# A nanobody against YhbY, one interface position at a time

The starting design was a nanobody (VHH) modelled against the bacterial ribosome assembly RNA-binding protein YhbY, with its CDRs gathered around a target loop and the neighbouring strands and helices.

Target sequence: MLTTKQTVKLRSMAMNLKDIFQVGKEGLSHNIIKGIRDAIEAHELVKISVLKTVETPIKEIALDIASQTNSQLVQIIGRNIVLYRASKKRIIKF

Starting nanobody: QVQLVESGGGLVQPGGSLRLSCAASGIIFRLHAMGWYRQAPGKQRELVARSVGGSYIQYADSVKGRFTISRDNDKSTVYLQMNSLKPEDTAVYYCNIIERDYKRGRSYESWGQGTQVTVSS

Numbering runs sequentially along each chain, with no antibody scheme. All structures and binding changes here were computed, and none was measured.

All three CDRs met at target Ile20. CDR2 extended over target Phe21, CDR3 ran alongside target Asn16 to Lys18, and framework Lys64 formed a salt bridge with target Glu26. Each variant was built on the best design so far, the parent sequence. Mutations are always in the nanobody.

## Around the target's Asn16 to Gln22 stretch

The first variant combined Arg30Asn and Arg50Leu. Arg30 in CDR1 had no stable partner, while Arg50 in CDR2 lay against target Ile20 and hydrogen-bonded to its backbone. In silico, affinity fell far below the parent's, and no reliable pose emerged. Leucine's side chain cannot donate that bond, a plausible cause, though the two mutations were not separated.

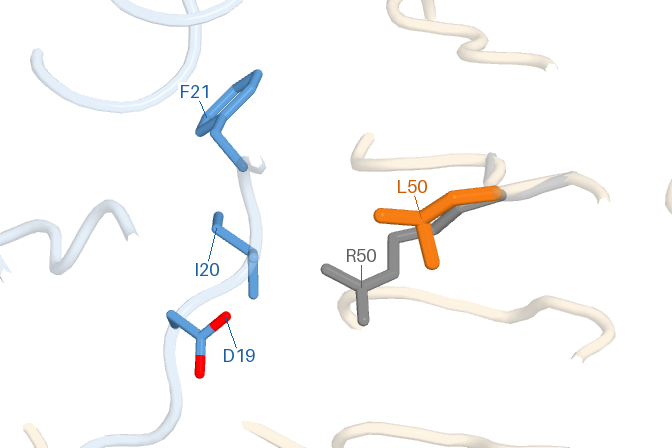
Arg50Leu overlaid on the parent's pose near target Asp19, Ile20 and Phe21, with the old side chain gray, the new one orange and target residues blue. In every panel, a dashed line is a polar contact in that particular model; the text goes by what most predictions agree on, which may be fewer bonds.

Arg100Ile changed a CDR3 residue that touched target Leu17 and hydrogen-bonded to the backbone of target Leu45. The prediction was that recognition would deteriorate. The binder's placement became uncertain, perhaps because a branched, nonpolar side chain offers nothing to nearby backbone groups.

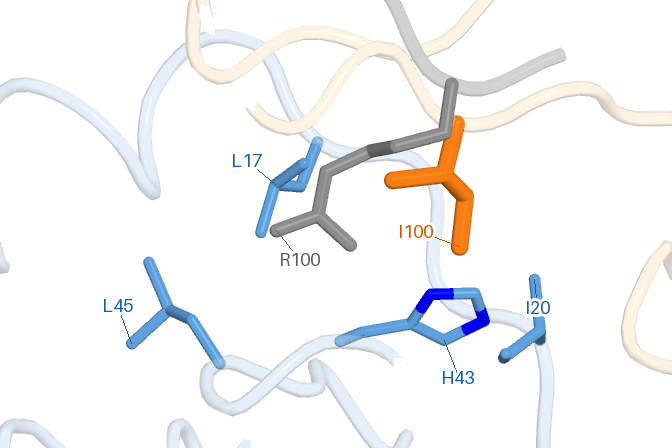
Arg100Ile with target Leu17, Ile20, His43 and Leu45.

Val52Leu came with Ser107Val. Val52 in CDR2 rested on target Ile20 and Phe21. Ser107 in CDR3 paired backbone to backbone with target Asn16, lay against target Leu17 and Lys18, and hydrogen-bonded to the latter's backbone. When both were introduced, the model showed much looser binding and no dependable pose. Either leucine's extra bulk or the loss of serine's hydroxyl could have been responsible.

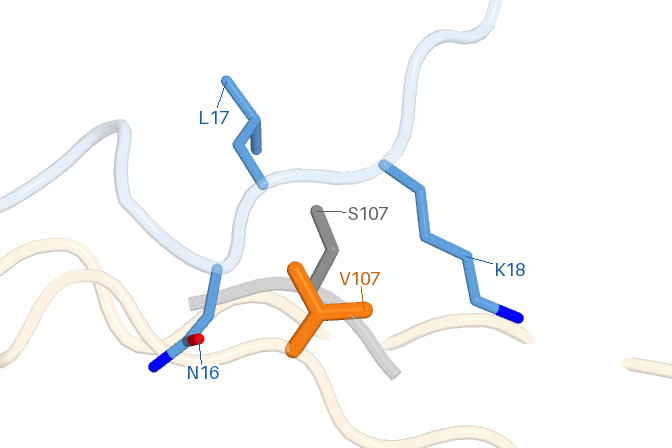
Ser107Val beside target Asn16, Leu17 and Lys18.

Arg50Ile and Ser107Phe replaced the residues bonded to the backbones of target Ile20 and Lys18, respectively. With this pair, the binder likely ranked far below the parent. It found no clear position, possibly because both polar anchors had become hydrophobic.

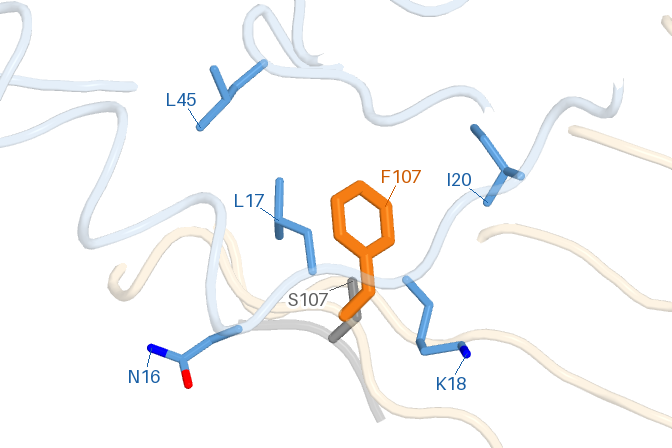
Ser107Phe overlaid on the parent's pose, with target Asn16, Leu17, Lys18, Ile20 and Leu45.

Arg100Asn returned to the residue bridging target Leu17 and Leu45. Swapped into the parent, it left predicted binding about the same and was not adopted. Asn100 still touched target Leu17 but bonded to the backbone of target Lys18. Binder Tyr102 also reached that leucine, while binder His32 left target Ile20, and both lost their hydrogen bonds to target His43. Compared with isoleucine, this suggested that a backbone hydrogen bond mattered more here than length or charge.

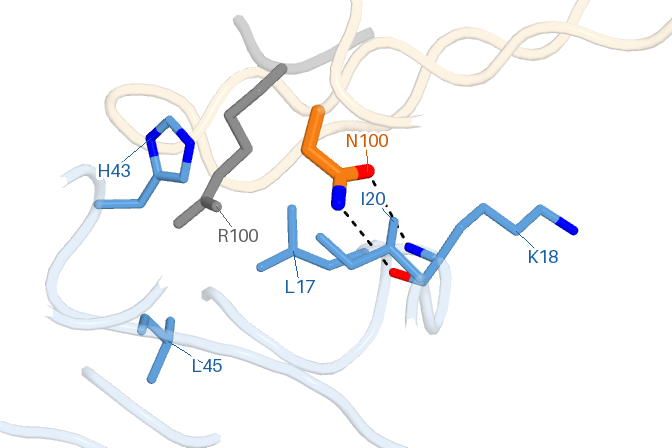
Arg100Asn among target Leu17, Lys18, Ile20, His43 and Leu45.

Gln58Pro altered a CDR2 residue hydrogen-bonded to the backbone of target Gln22. Computed affinity declined relative to the parent, and the docking was unresolved. Proline has no hydrogen-bond donor and may also have distorted the binder's strand.

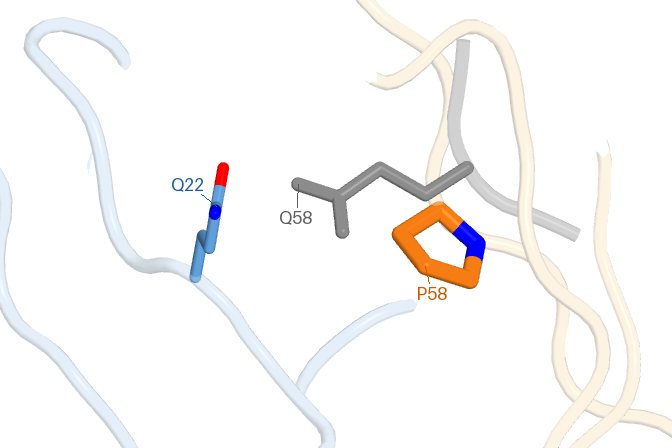
Gln58Pro near target Gln22.

Arg100His and Ser107Glu changed the CDR3 residues bonded to the backbones of target Leu45 and Lys18. With both made, recognition was expected to deteriorate sharply. No convincing complex formed. Both replacements can hydrogen-bond, so polarity alone was apparently insufficient without suitable geometry.

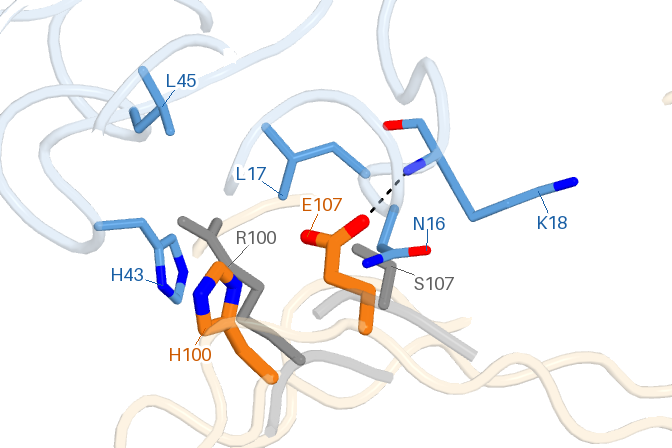
Arg100His and Ser107Glu with target Asn16, Leu17, Lys18, His43 and Leu45.

Arg50Val, on its own, replaced the arginine that reached target Ile20. Introducing it gave much looser modelled binding, with no settled orientation. This isolated position 50 and suggested that a short hydrophobe could not replace arginine's reach to the target backbone, consistent with the leucine and isoleucine variants.

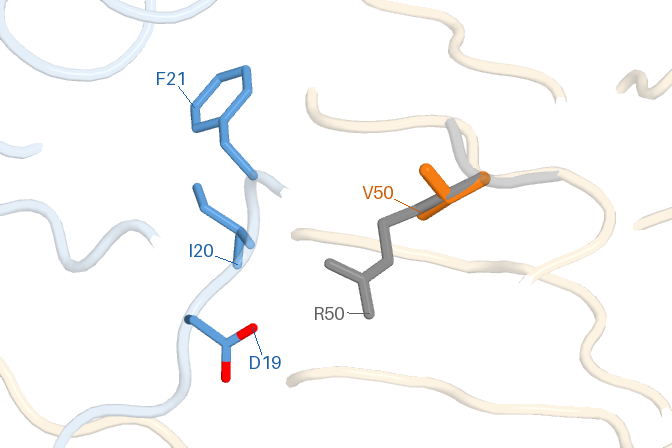
Arg50Val overlaid on the parent's pose beside target Asp19, Ile20 and Phe21.

## CDR1 and the aromatic contacts

Arg30Gln, at a position with no lasting contact, accompanied Ser107Lys, at the contact with target Asn16 to Lys18. With these, the binder likely ranked below the parent, and its pose was uncertain. A long cation beside target Lys18 could be unfavorable, although Arg30Gln may have contributed.

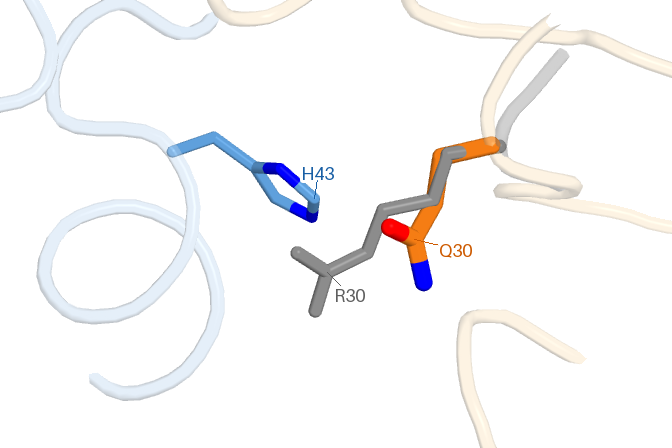
Arg30Gln overlaid on the parent's pose near target His43.

Tyr102Thr was paired with Ser107Tyr. Tyr102 in CDR3 hydrogen-bonded to target His43 and leaned on it and on target Ile91, while Ser107 held the target loop. Swapped in, the pair greatly impaired predicted binding. No trustworthy pose remained. Threonine may have been too short for its site, or tyrosine too large for serine's.

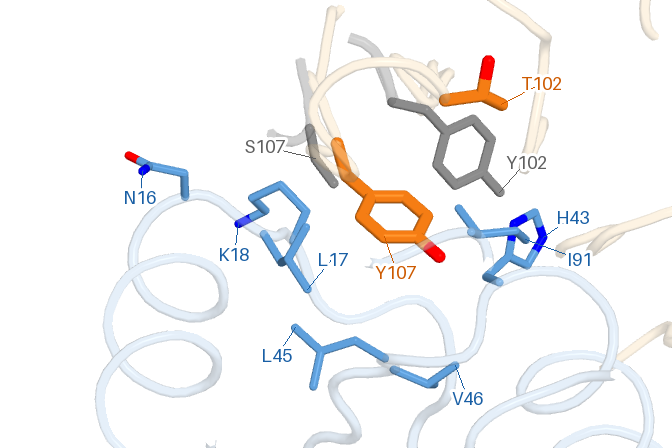
Tyr102Thr and Ser107Tyr overlaid on the parent's pose, with target Asn16, Lys18, His43 and Ile91.

Arg30Thr came with Ile98Phe. Arg30 had no regular partner, but Ile98 in CDR3 sat against target Lys18 and Ile20. In silico, affinity dropped far below the parent's, leaving the arrangement undefined. A rigid ring may have crowded this central spot, though neither mutation was tested alone.

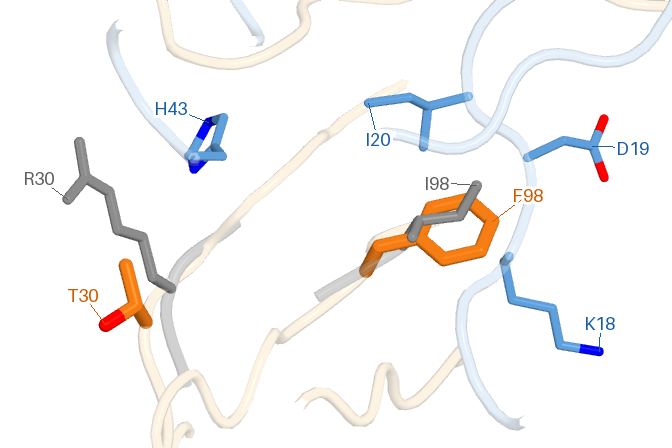
Arg30Thr and Ile98Phe with target Lys18, Asp19, Ile20 and His43.

His32Tyr and Arg50Tyr changed two residues touching target Ile20. His32, in CDR1, also contacted and hydrogen-bonded to target His43. The forecast was a steep deterioration in recognition, and the model could not place the binder reliably. Losing Arg50 might have sufficed, so this said little about position 32.

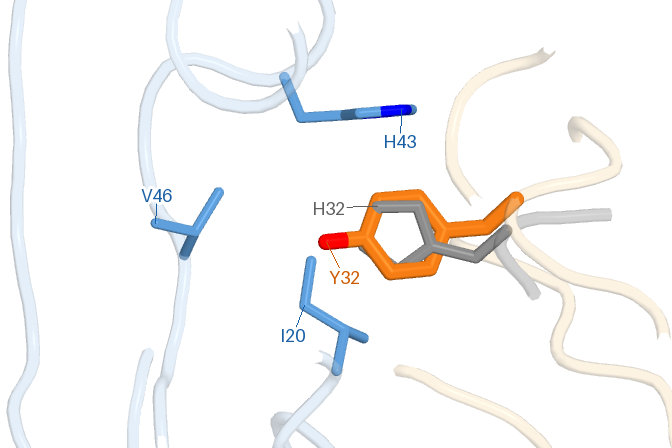
His32Tyr near target Ile20, His43 and Val46.

Arg30Tyr, again at the unpartnered CDR1 position, joined Tyr56His. Tyr56 in CDR2 covered target Phe21, Asn31, Ile32 and Gly35. Introducing both produced far looser computed binding and no well-defined complex. Smaller, more polar histidine may have covered that largely nonpolar patch poorly, but its share of the loss was unknown.

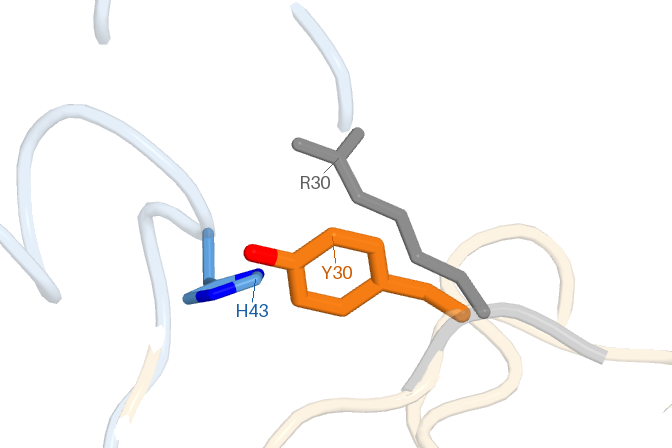
Arg30Tyr overlaid on the parent's pose near target His43.

## CDR3 beside target Met13 and Lys18

Gly105Met was combined with Ser107Asp. Gly105 only grazed target Met13, Asn16 and Leu17, while Ser107 bonded to the backbones of target Asn16 and Lys18. With both, the binder likely ranked far above the parent, and this variant became the parent sequence.

Met105 nestled against target Met13, Leu45 and Ile92, Asp107 kept serine's contacts, and binder Gln58 now touched target Gln22. Filling a hydrophobic patch that glycine left open was a plausible source of the gain, while aspartate was apparently compact and polar enough to preserve the backbone bonds. Neither can be credited alone.

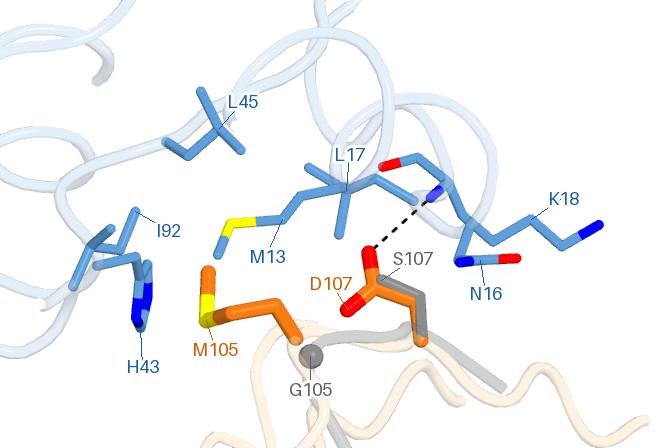
Gly105Met and Ser107Asp with target Met13, Asn16, Leu17, Lys18, Leu45 and Ile92.

Arg30Asn and Asp107Glu followed. In this parent, Arg30 lay near the like-charged target Lys89, and Asp107 held the target loop. Swapped in, they severely impaired modelled binding, and the pose became unreliable. Glutamate kept the charge but added a methylene, hinting that length mattered at 107. However, every variant that replaced Arg30 had also lost ground, so an effect there remained possible.

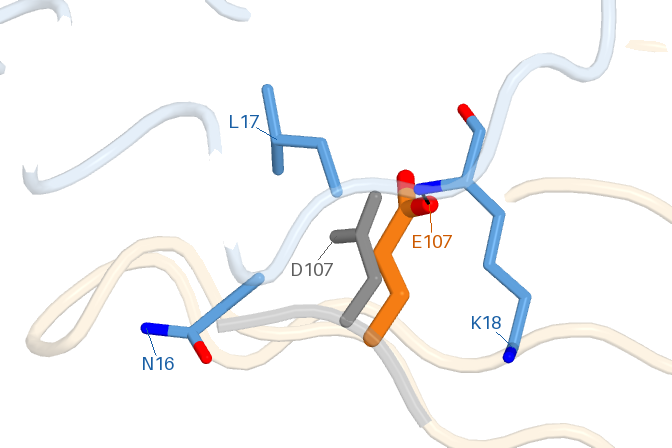
Asp107Glu beside target Asn16, Leu17 and Lys18.

## The CDR1 and CDR2 side of the interface

His32Thr shortened the residue that touched target Ile20 and hydrogen-bonded to target His43. In silico, affinity improved over the parent, and the mutation was carried forward. Thr32 merely rested against target His43, and binder Gln58 lost its packing against target Gln22. Fewer contacts do not explain a gain, although a smaller residue may have eased crowding.

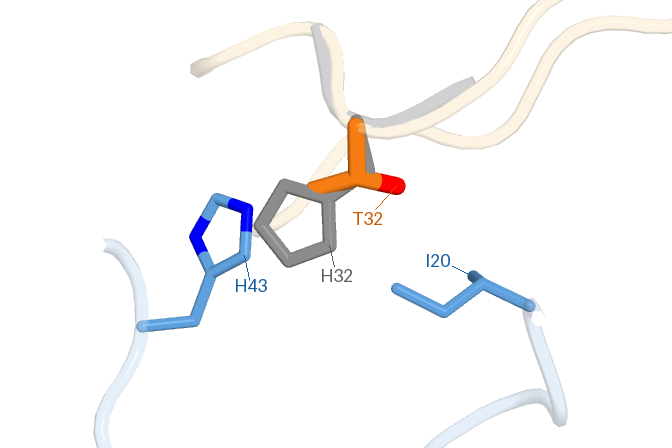
His32Thr with target Ile20 and His43.

Ile28Thr and Ile57Thr changed peripheral residues. Ile28 in CDR1 had no consistent contact, and Ile57 in CDR2 just brushed target Asn31. Recognition was predicted to improve, and both joined the parent sequence. Neither threonine engaged the target steadily, but binder Tyr102 traded packing against target His43 for a hydrogen bond to the backbone of target Ala42. Any benefit was probably indirect, and could not be assigned to either mutation.

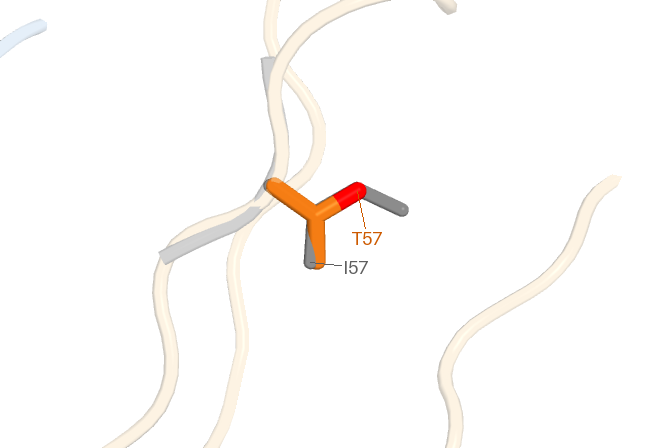
Ile57Thr, with no target residue close enough to be drawn.

Tyr56Leu replaced the ring covering target Phe21, Asn31, Ile32 and Gly35. Introducing it gave looser predicted binding, so it was dropped. Leu56 exchanged target Asn31 for target Ile36, and the neighbours shifted. Binder Arg50 swapped its bond to target Ile20's backbone for a salt bridge with target Asp19, binder Ala33 left target Ile20, and binder Val52 left target Phe21. New contacts from binder Gln58 to target Phe21 and binder Tyr102 to target His43's backbone evidently did not compensate. Tyrosine's broad ring probably helped seat CDR2.

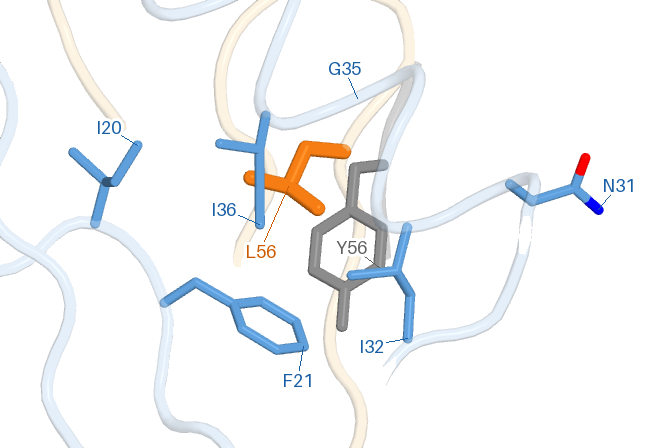
Tyr56Leu among target Ile20, Phe21, Asn31, Ile32, Gly35 and Ile36.

## The complete interface

The best design carried Ile28Thr, His32Thr, Ile57Thr, Gly105Met and Ser107Asp. It was predicted to bind far better than the start, with a confidently modelled interface.

Final nanobody: QVQLVESGGGLVQPGGSLRLSCAASGITFRLTAMGWYRQAPGKQRELVARSVGGSYTQYADSVKGRFTISRDNDKSTVYLQMNSLKPEDTAVYYCNIIERDYKRMRDYESWGQGTQVTVSS

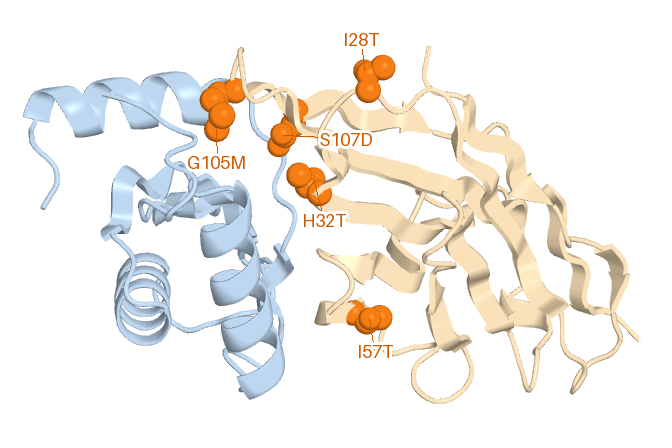
The whole final complex, with the target pale blue, the binder pale orange and side chains that differ from the start as orange spheres.

The predictions favored a binder that combined hydrogen bonds to YhbY's backbone with close hydrophobic packing. In CDR2, that meant Arg50 reaching target Ile20's backbone and Tyr56 covering the patch around target Phe21, with Gln58 preferred over proline. In CDR3, it meant a hydrogen-bonding residue at 100 (arginine or asparagine), a short polar one at 107 (serine or aspartate), and methionine at 105 against target Met13, Leu45 and Ile92, though the evidence at 105 and 107 came from paired mutations. Threonine was favored at 32 and, as a pair, at 28 and 57.

The models disfavored hydrophobic replacements at 50 or 100, a smaller side chain at 56, and variants with long or nonpolar residues at 107. Arg30, Val52, Ile98 and Tyr102 were changed only in pairs that lost ground, so keeping them was the cautious reading.